# Designing a minibinder against a Stenotrophomonas DUF192 protein

The target is a DUF192 domain-containing protein from Stenotrophomonas, possibly just one domain of it. The site is a patch of β-strands and neighboring loops bearing both aromatic side chains and arginines.

Target sequence: MQRLALYRQGHCLLADVGHARRWHQRARGLLLRAPLQPGQGLLIEPCASVHTCFMGYALDLVFLDRAQRVLGWRENLPPWRAAGLRGAHATLELPAGSLIGLGLQIGQALHWQPSPPAPSTDATDMETP

Starting minibinder, 70 residues: QFDRAAFRRVLEYPGRDGRLSRAGIERILDIIERAFERGVFEVEYSEEGLRVIDPRSGRSTFYPFENFAQ

Computed backbone of the complex, before any changes:
Amino acid sequence: MQRLALYRQGHCLLADVGHARRWHQRARGLLLRAPLQPGQGLLIEPCASVHTCFMGYALDLVFLDRAQRVLGWRENLPPWRAAGLRGAHATLELPAGSLIGLGLQIGQALHWQPSPPAPSTDATDMETP
Amino acid sequence: QFDRAAFRRVLEYPGRDGRLSRAGIERILDIIERAFERGVFEVEYSEEGLRVIDPRSGRSTFYPFENFAQ
Repeated sequence: MQRLALYRQGHCLLADVGHARRWHQRARGLLLRAPLQPGQGLLIEPCASVHTCFMGYALDLVFLDRAQRVLGWRENLPPWRAAGLRGAHATLELPAGSLIGLGLQIGQALHWQPSPPAPSTDATDMETP
Repeated sequence: QFDRAAFRRVLEYPGRDGRLSRAGIERILDIIERAFERGVFEVEYSEEGLRVIDPRSGRSTFYPFENFAQ
């Protein structure tokens, strides 16, 4: 699974967001995974709705269009719920409480980059042709 | 692009007390899918039933599972 980071004005707001694009990644979502930690998330694409059934913790959600613009959000969706927005192309799942610090606005485009802390093998990954 | 199979798995969850028939599950899935097709929606699952919520108005409808046993 590719890892993404969210930036705004040169500041990293989320360092470690999984990008679930394959059908089995999207179907699983966060099930059978450790709970998200601050700065982590899961971007599910394509995805217009999610549920929190079988989960023991709440989530913050962001619904995005194809251009990664914010269409809406849901703060603190508790377990045993579902939420969705028709027309969304992607859904970003975050730890509950994450949206307070992000200051999102409707129509705001999110800017993703590959996550910079990707593991590397220092000795073997130094390719000098 | 409503993921009907994901919601079916929730309703078929082992440990439910058998209040839902197979046909009842499909009727509930139709209700959820129609709510999604209206735009923004939210659903609350309880042991007693399903509550479909319109987040814009706060209005909701409760569907007791016992009404879907047949």

The binder lays its first strand along the target's Trp80 to Gly84 stretch, with two helices alongside. All structures and binding effects here are computed; none are measured. Each step changes the best design so far, called the reference, and is compared with it.

## The first strand and neighboring helices

Step 1 makes R9L and E44T. Binder Arg9 only grazes target Phe54, while Glu44 lies against target Arg81 in a salt bridge. In this variant, predicted recognition of the target is poorer. No reliable pose emerges, so losing the charge pair is only a possible explanation.

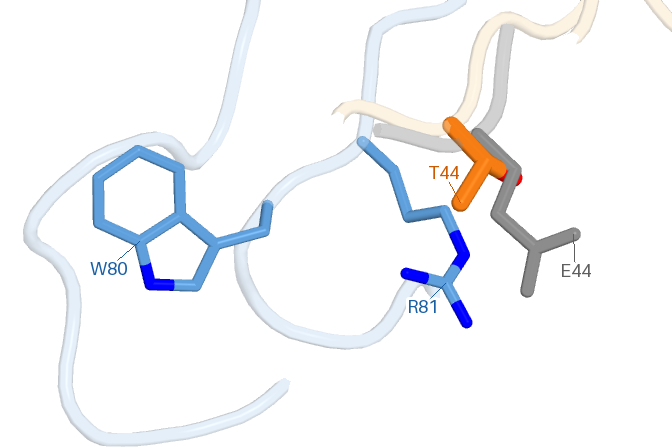
E44T near target Trp80 and Arg81, with the old side chain gray, the new one orange and target residues blue, as in all close-ups. Throughout, dashed lines are the polar contacts of just the one model drawn; only those that persist from model to model count as bonds in the text.

Step 2 pairs Q1S with F41Y. Binder Gln1 has no lasting contact; Phe41 rests on target Ser49, Ala83 and Gly84 and shares a backbone hydrogen bond with Gly84. Computationally, this binder compares unfavorably with the reference. Its placement is uncertain, but an added hydroxyl may fit badly against these small residues.

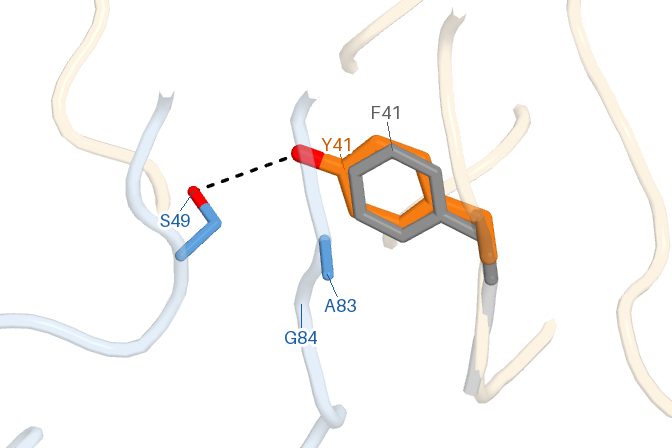
F41Y beside target Ser49, Ala83 and Gly84.

Step 3 tries V10I and E42A. Binder Val10 touches target His51 and Cys53, and Glu42 pairs with target Arg74 while leaning on Leu77. This binder is predicted to bind far more weakly, with no dependable pose. Crowding at position 10 or the missing acid could be responsible.

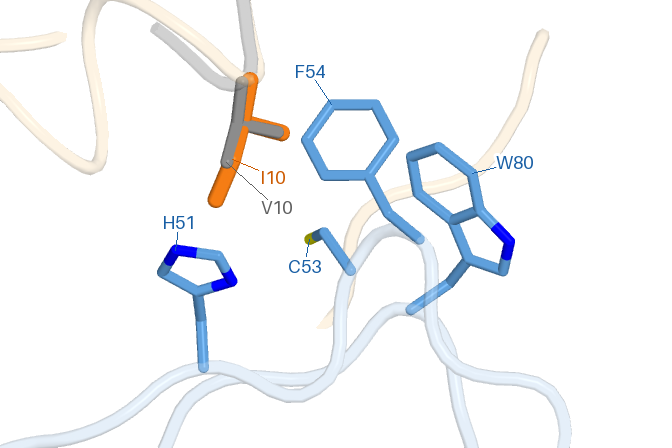
V10I overlaid on the earlier design's pose, with target His51, Cys53, Phe54 and Trp80.

Step 4 combines F41K and E42N, replacing the binder's ring over target Ser49, Ala83 and Gly84 and its acid facing Arg74. Predicted recognition is much poorer. The pose is again unresolved, though adding a positive charge and removing a negative one plausibly clashes with an arginine-rich site.

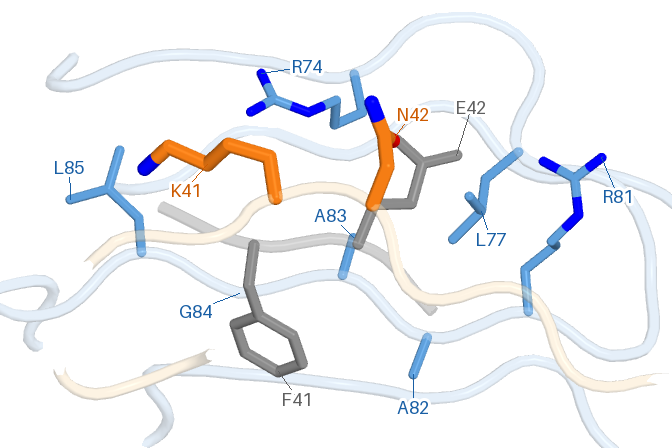
F41K and E42N overlaid on the earlier design's pose, near target Arg74, Leu77 and Arg81 through Leu85.

Step 5 makes F7Y and I32L. Binder Phe7 sits against target Ala82; Ile32 has no persistent target contact. Computed binding compares favorably with the reference, so both changes carry forward. Tyr7 keeps Ala82 and adds a hydrogen bond to target Ser49, while Leu32 stays off the interface. Nearby packing shifts, including a lost contact between binder Tyr13 and target Trp80. The new hydrogen bond is the likeliest benefit, though it is not tested alone.

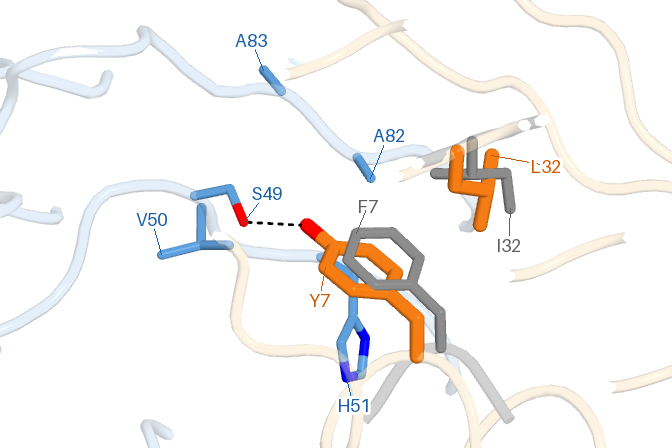
F7Y and I32L, with target Ser49, Val50, His51, Ala82 and Ala83.

## The aromatic patch and the strand's ends

Step 6 tries Y13W and E42F. Binder Tyr13 rests on target Phe54, and Glu42 now pairs with both Arg74 and Arg81 while touching Leu77. This binder is expected to bind more weakly than the reference. Trp13 still meets Phe54, and Phe42 lies against all the glutamate's partners, but packing probably cannot replace the salt bridges.

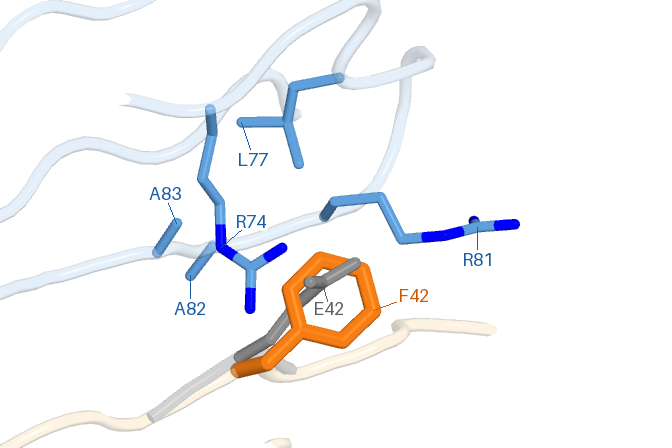
E42F among target Arg74, Leu77, Arg81, Ala82 and Ala83.

Step 7 introduces P14L and V40P. Binder Pro14 makes no steady contact, and Val40 touches target Leu85. Predicted recognition is better, and this becomes the reference. Leu14 reaches target Trp80, binder Tyr13 regains that same ring, and Pro40 keeps Leu85. Binder Gly39 loses its backbone hydrogen bond to target Arg86, and Glu42 shifts its packing from Leu77 to Arg74 and Ala83. Covering the tryptophan may be the gain, although proline could also help by stiffening the strand's start.

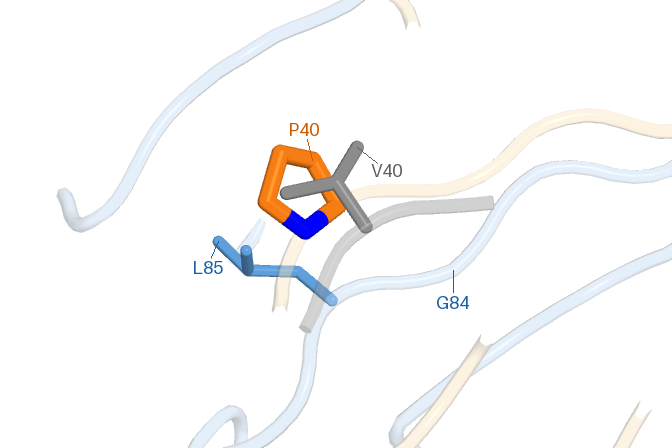
V40P beside target Gly84 and Leu85.

Step 8 makes F36Y and Y45H. Binder Phe36 contacts target Ala48 and Arg86. Tyr45 lies against target Cys53, Trp80 and Arg81, with a backbone hydrogen bond to Trp80. Computationally, the variant compares very unfavorably with the reference. Yet those contacts survive: Tyr36 adds Leu85, and His45 adds a hydrogen bond to Trp80's backbone. Binder Tyr7 does lose its bond to Ser49, but the contacts hardly explain so large a drop.

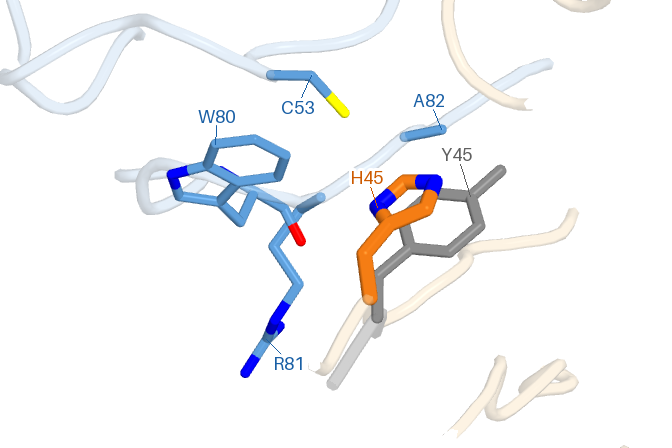
Y45H with target Cys53, Trp80, Arg81 and Ala82.

Step 9 pairs L14Q with E42D. Binder Leu14 covers target Trp80; Glu42 packs against Arg74 and Ala83 and forms a salt bridge with Arg74. This binder is predicted to bind much more weakly. Gln14 still touches Trp80, and Asp42 pairs with both Arg74 and Arg81, while binder Glu44 loses its Arg81 bridge. A polar amide may cover tryptophan poorly, or the shorter acid may disturb the charge pairing.

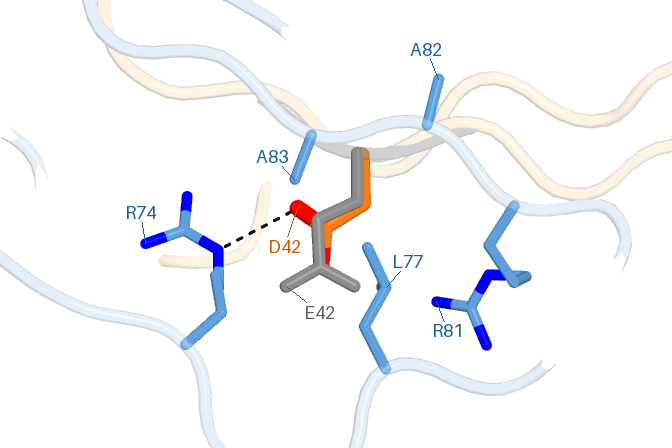
E42D near target Arg74, Leu77, Arg81, Ala82 and Ala83.

Step 10 tries Y7S and Y45A. These binder tyrosines meet target Ser49 and Ala82, and Cys53, Trp80 and Arg81, respectively. Modelled recognition is far poorer. Ser7 has no stable contact, and Ala45 retains only the backbone bond to Trp80. Serine's hydroxyl apparently cannot reach, and removing both rings probably leaves gaps.

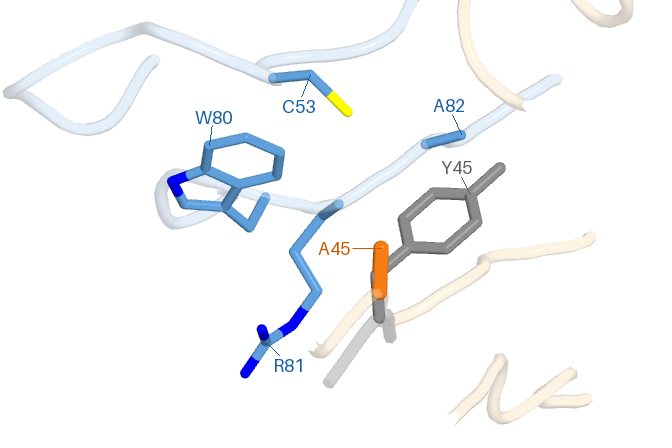
Y45A beside target Cys53, Trp80, Arg81 and Ala82.

## The arginine side and the central packing

Step 11 makes F36D and E44D, changing the binder's ring against target Ala48 and Arg86 and its glutamate paired with Arg81. Computed binding compares very poorly with the reference. Asp36 forms a salt bridge with Arg86 and Asp44 keeps Arg81, but the ring's packing disappears, as does binder Glu37's backbone hydrogen bond to Arg86. A new charge pair seems an inadequate substitute, though the shorter acid at 44 may contribute.

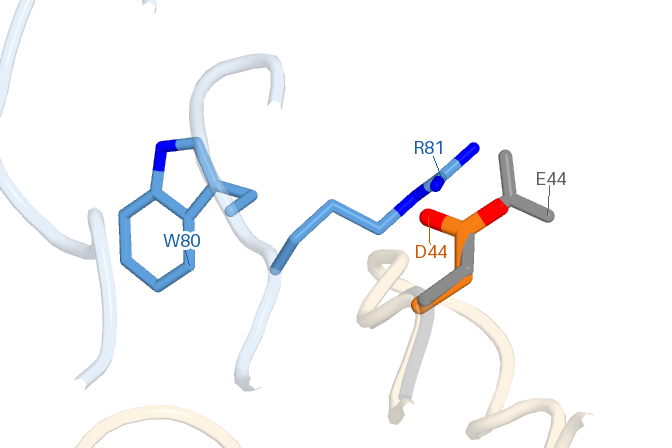
E44D near target Trp80 and Arg81.

Step 12 combines V10Y and V43Y. Binder Val10 touches target His51 and Cys53; Val43 rests on Ala82 and pairs with its backbone. This binder is expected to bind far more weakly. No credible pose results, perhaps because at least one ring is too large for a valine's space.

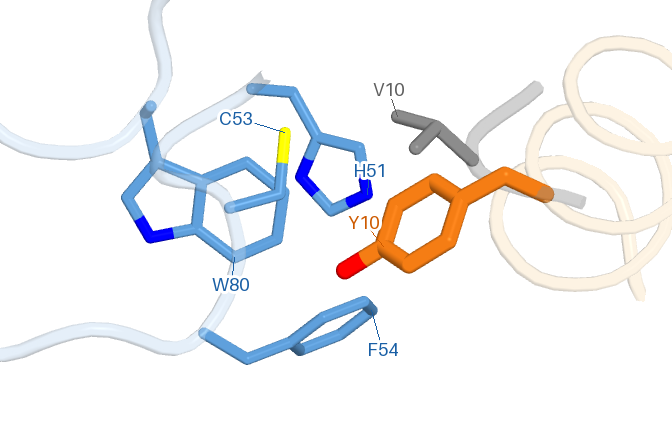
V10Y overlaid on the earlier design's pose, with target His51, Cys53, Phe54 and Trp80.

Step 13 tries P40E and P64A. Binder Pro40 touches target Leu85, while binder Pro64, on the third strand, has no regular contact. Predicted recognition is poorer. Glu40 keeps Leu85 and pairs with target Arg74, Gly39's bond to Arg86 returns, and Ala64 stays off the interface. However, binder Glu42 loses its packing on Arg74 and Ala83. Competition between the acids or lost proline rigidity might outweigh the gains.

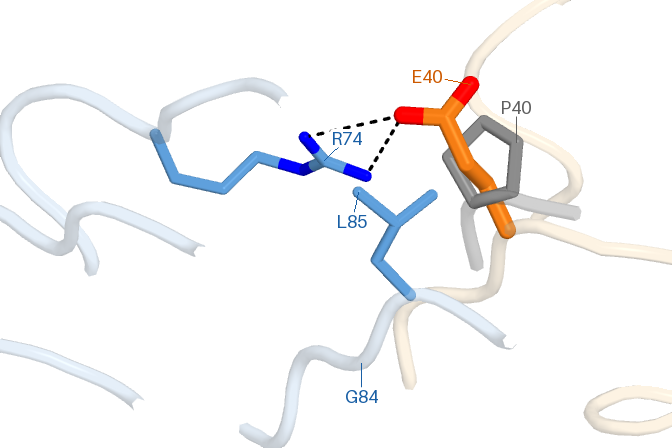
P40E with target Arg74, Gly84 and Leu85.

## The rim around Arg86 and Trp80

Step 14 makes E37Y and Y45M. Binder Glu37 hydrogen-bonds through its backbone to target Arg86, and Tyr45 contacts Cys53, Trp80 and Arg81. Computationally, the variant binds comparably to the reference, which stays in place. Tyr37 keeps the bond and adds packing on Arg86. Methionine keeps Tyr45's partners and adds Ala82, while binder Glu42 and Val43 lose packing. A flexible hydrophobic chain seems able to stand in for the ring, unless the changes offset each other.

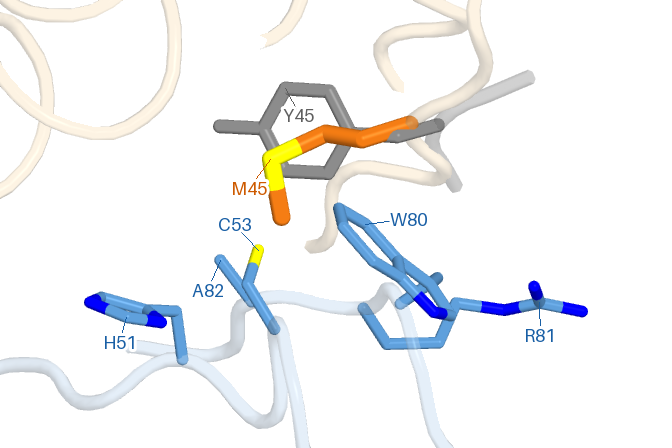
Y45M among target His51, Cys53, Trp80, Arg81 and Ala82.

Step 15 pairs Y13L with E44L. Binder Tyr13 spans target Phe54 and Trp80, and Glu44 forms its salt bridge with Arg81. This binder is predicted to bind much more weakly. Leu13 reaches only Phe54, and Leu44 touches Arg81 without complementing its charge. Either loss could matter.

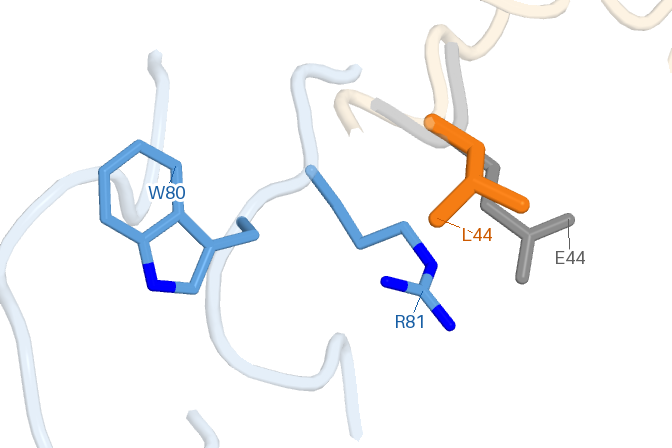
E44L beside target Trp80 and Arg81.

Step 16 makes L32I and Y45F. Binder Leu32 has no steady target contact; Tyr45 lies against target Cys53, Trp80 and Arg81. Predicted recognition is better, and both changes are kept. The restored Ile32 remains off the interface. Phe45 keeps Cys53, Trp80 and the backbone bond but releases Arg81, which gains a salt bridge with binder Glu42. Glu42 also shifts its packing back to Leu77, and Phe41 regains target Ala83. Dropping the hydroxyl may free Arg81 for the acids, although position 32 could act indirectly.

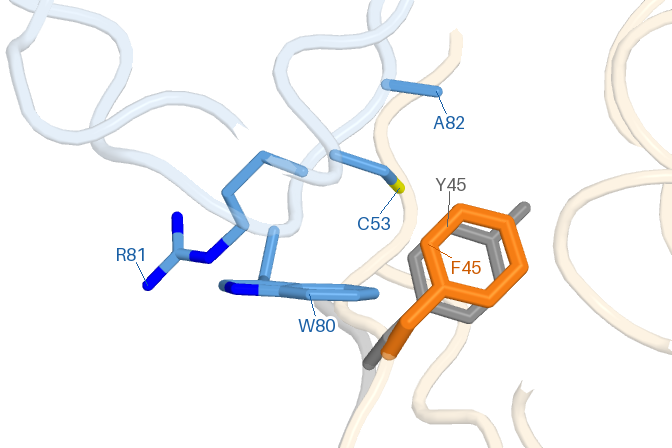
Y45F with target Cys53, Trp80, Arg81 and Ala82.

## What the target wants

The step 16 design is the best overall, differing from the start by F7Y, P14L, V40P and Y45F. It is predicted to bind far better than the start, with a confidently modelled interface.

Final sequence: QFDRAAYRRVLEYLGRDGRLSRAGIERILDIIERAFERGPFEVEFSEEGLRVIDPRSGRSTFYPFENFAQ

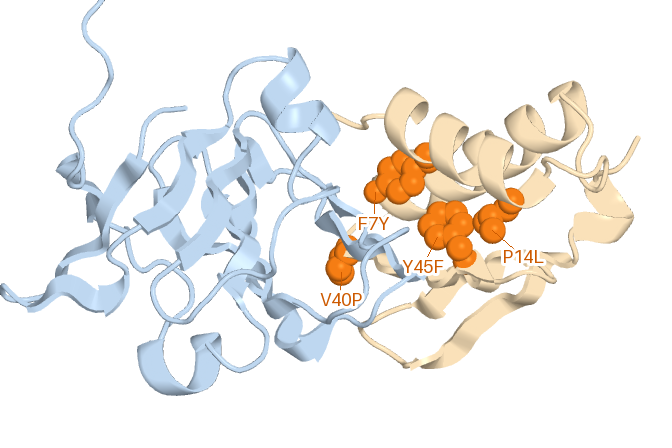
The whole final complex, target pale blue and binder pale orange, with side chains that differ from the start as orange spheres.

Because changes come in pairs, preferences at single positions are inferences. The predictions favor a binder strand whose positions 41, 43 and 45 pair with the backbone of target Gly84, Ala82 and Trp80. Its side chains alternate: phenylalanine at 41, a compact valine at 43 and a large nonpolar residue at 45 supply packing, while glutamates at 42 and 44 meet target Arg74 and Arg81. Proline at 40 starts the strand beside target Leu85.

On the binder's helices, the predictions favor Tyr7 reaching target Ser49, Val10 against His51 and Cys53, Tyr13 across Phe54 and Trp80, Leu14 on Trp80, and Phe36 against Ala48 and Arg86. Position 37 contributes through its backbone and appears more permissive.

They disfavor enlarging the valines, neutralizing or shortening the two glutamates, and trading nonpolar packing for small or polar side chains, even when that buys another hydrogen bond or salt bridge.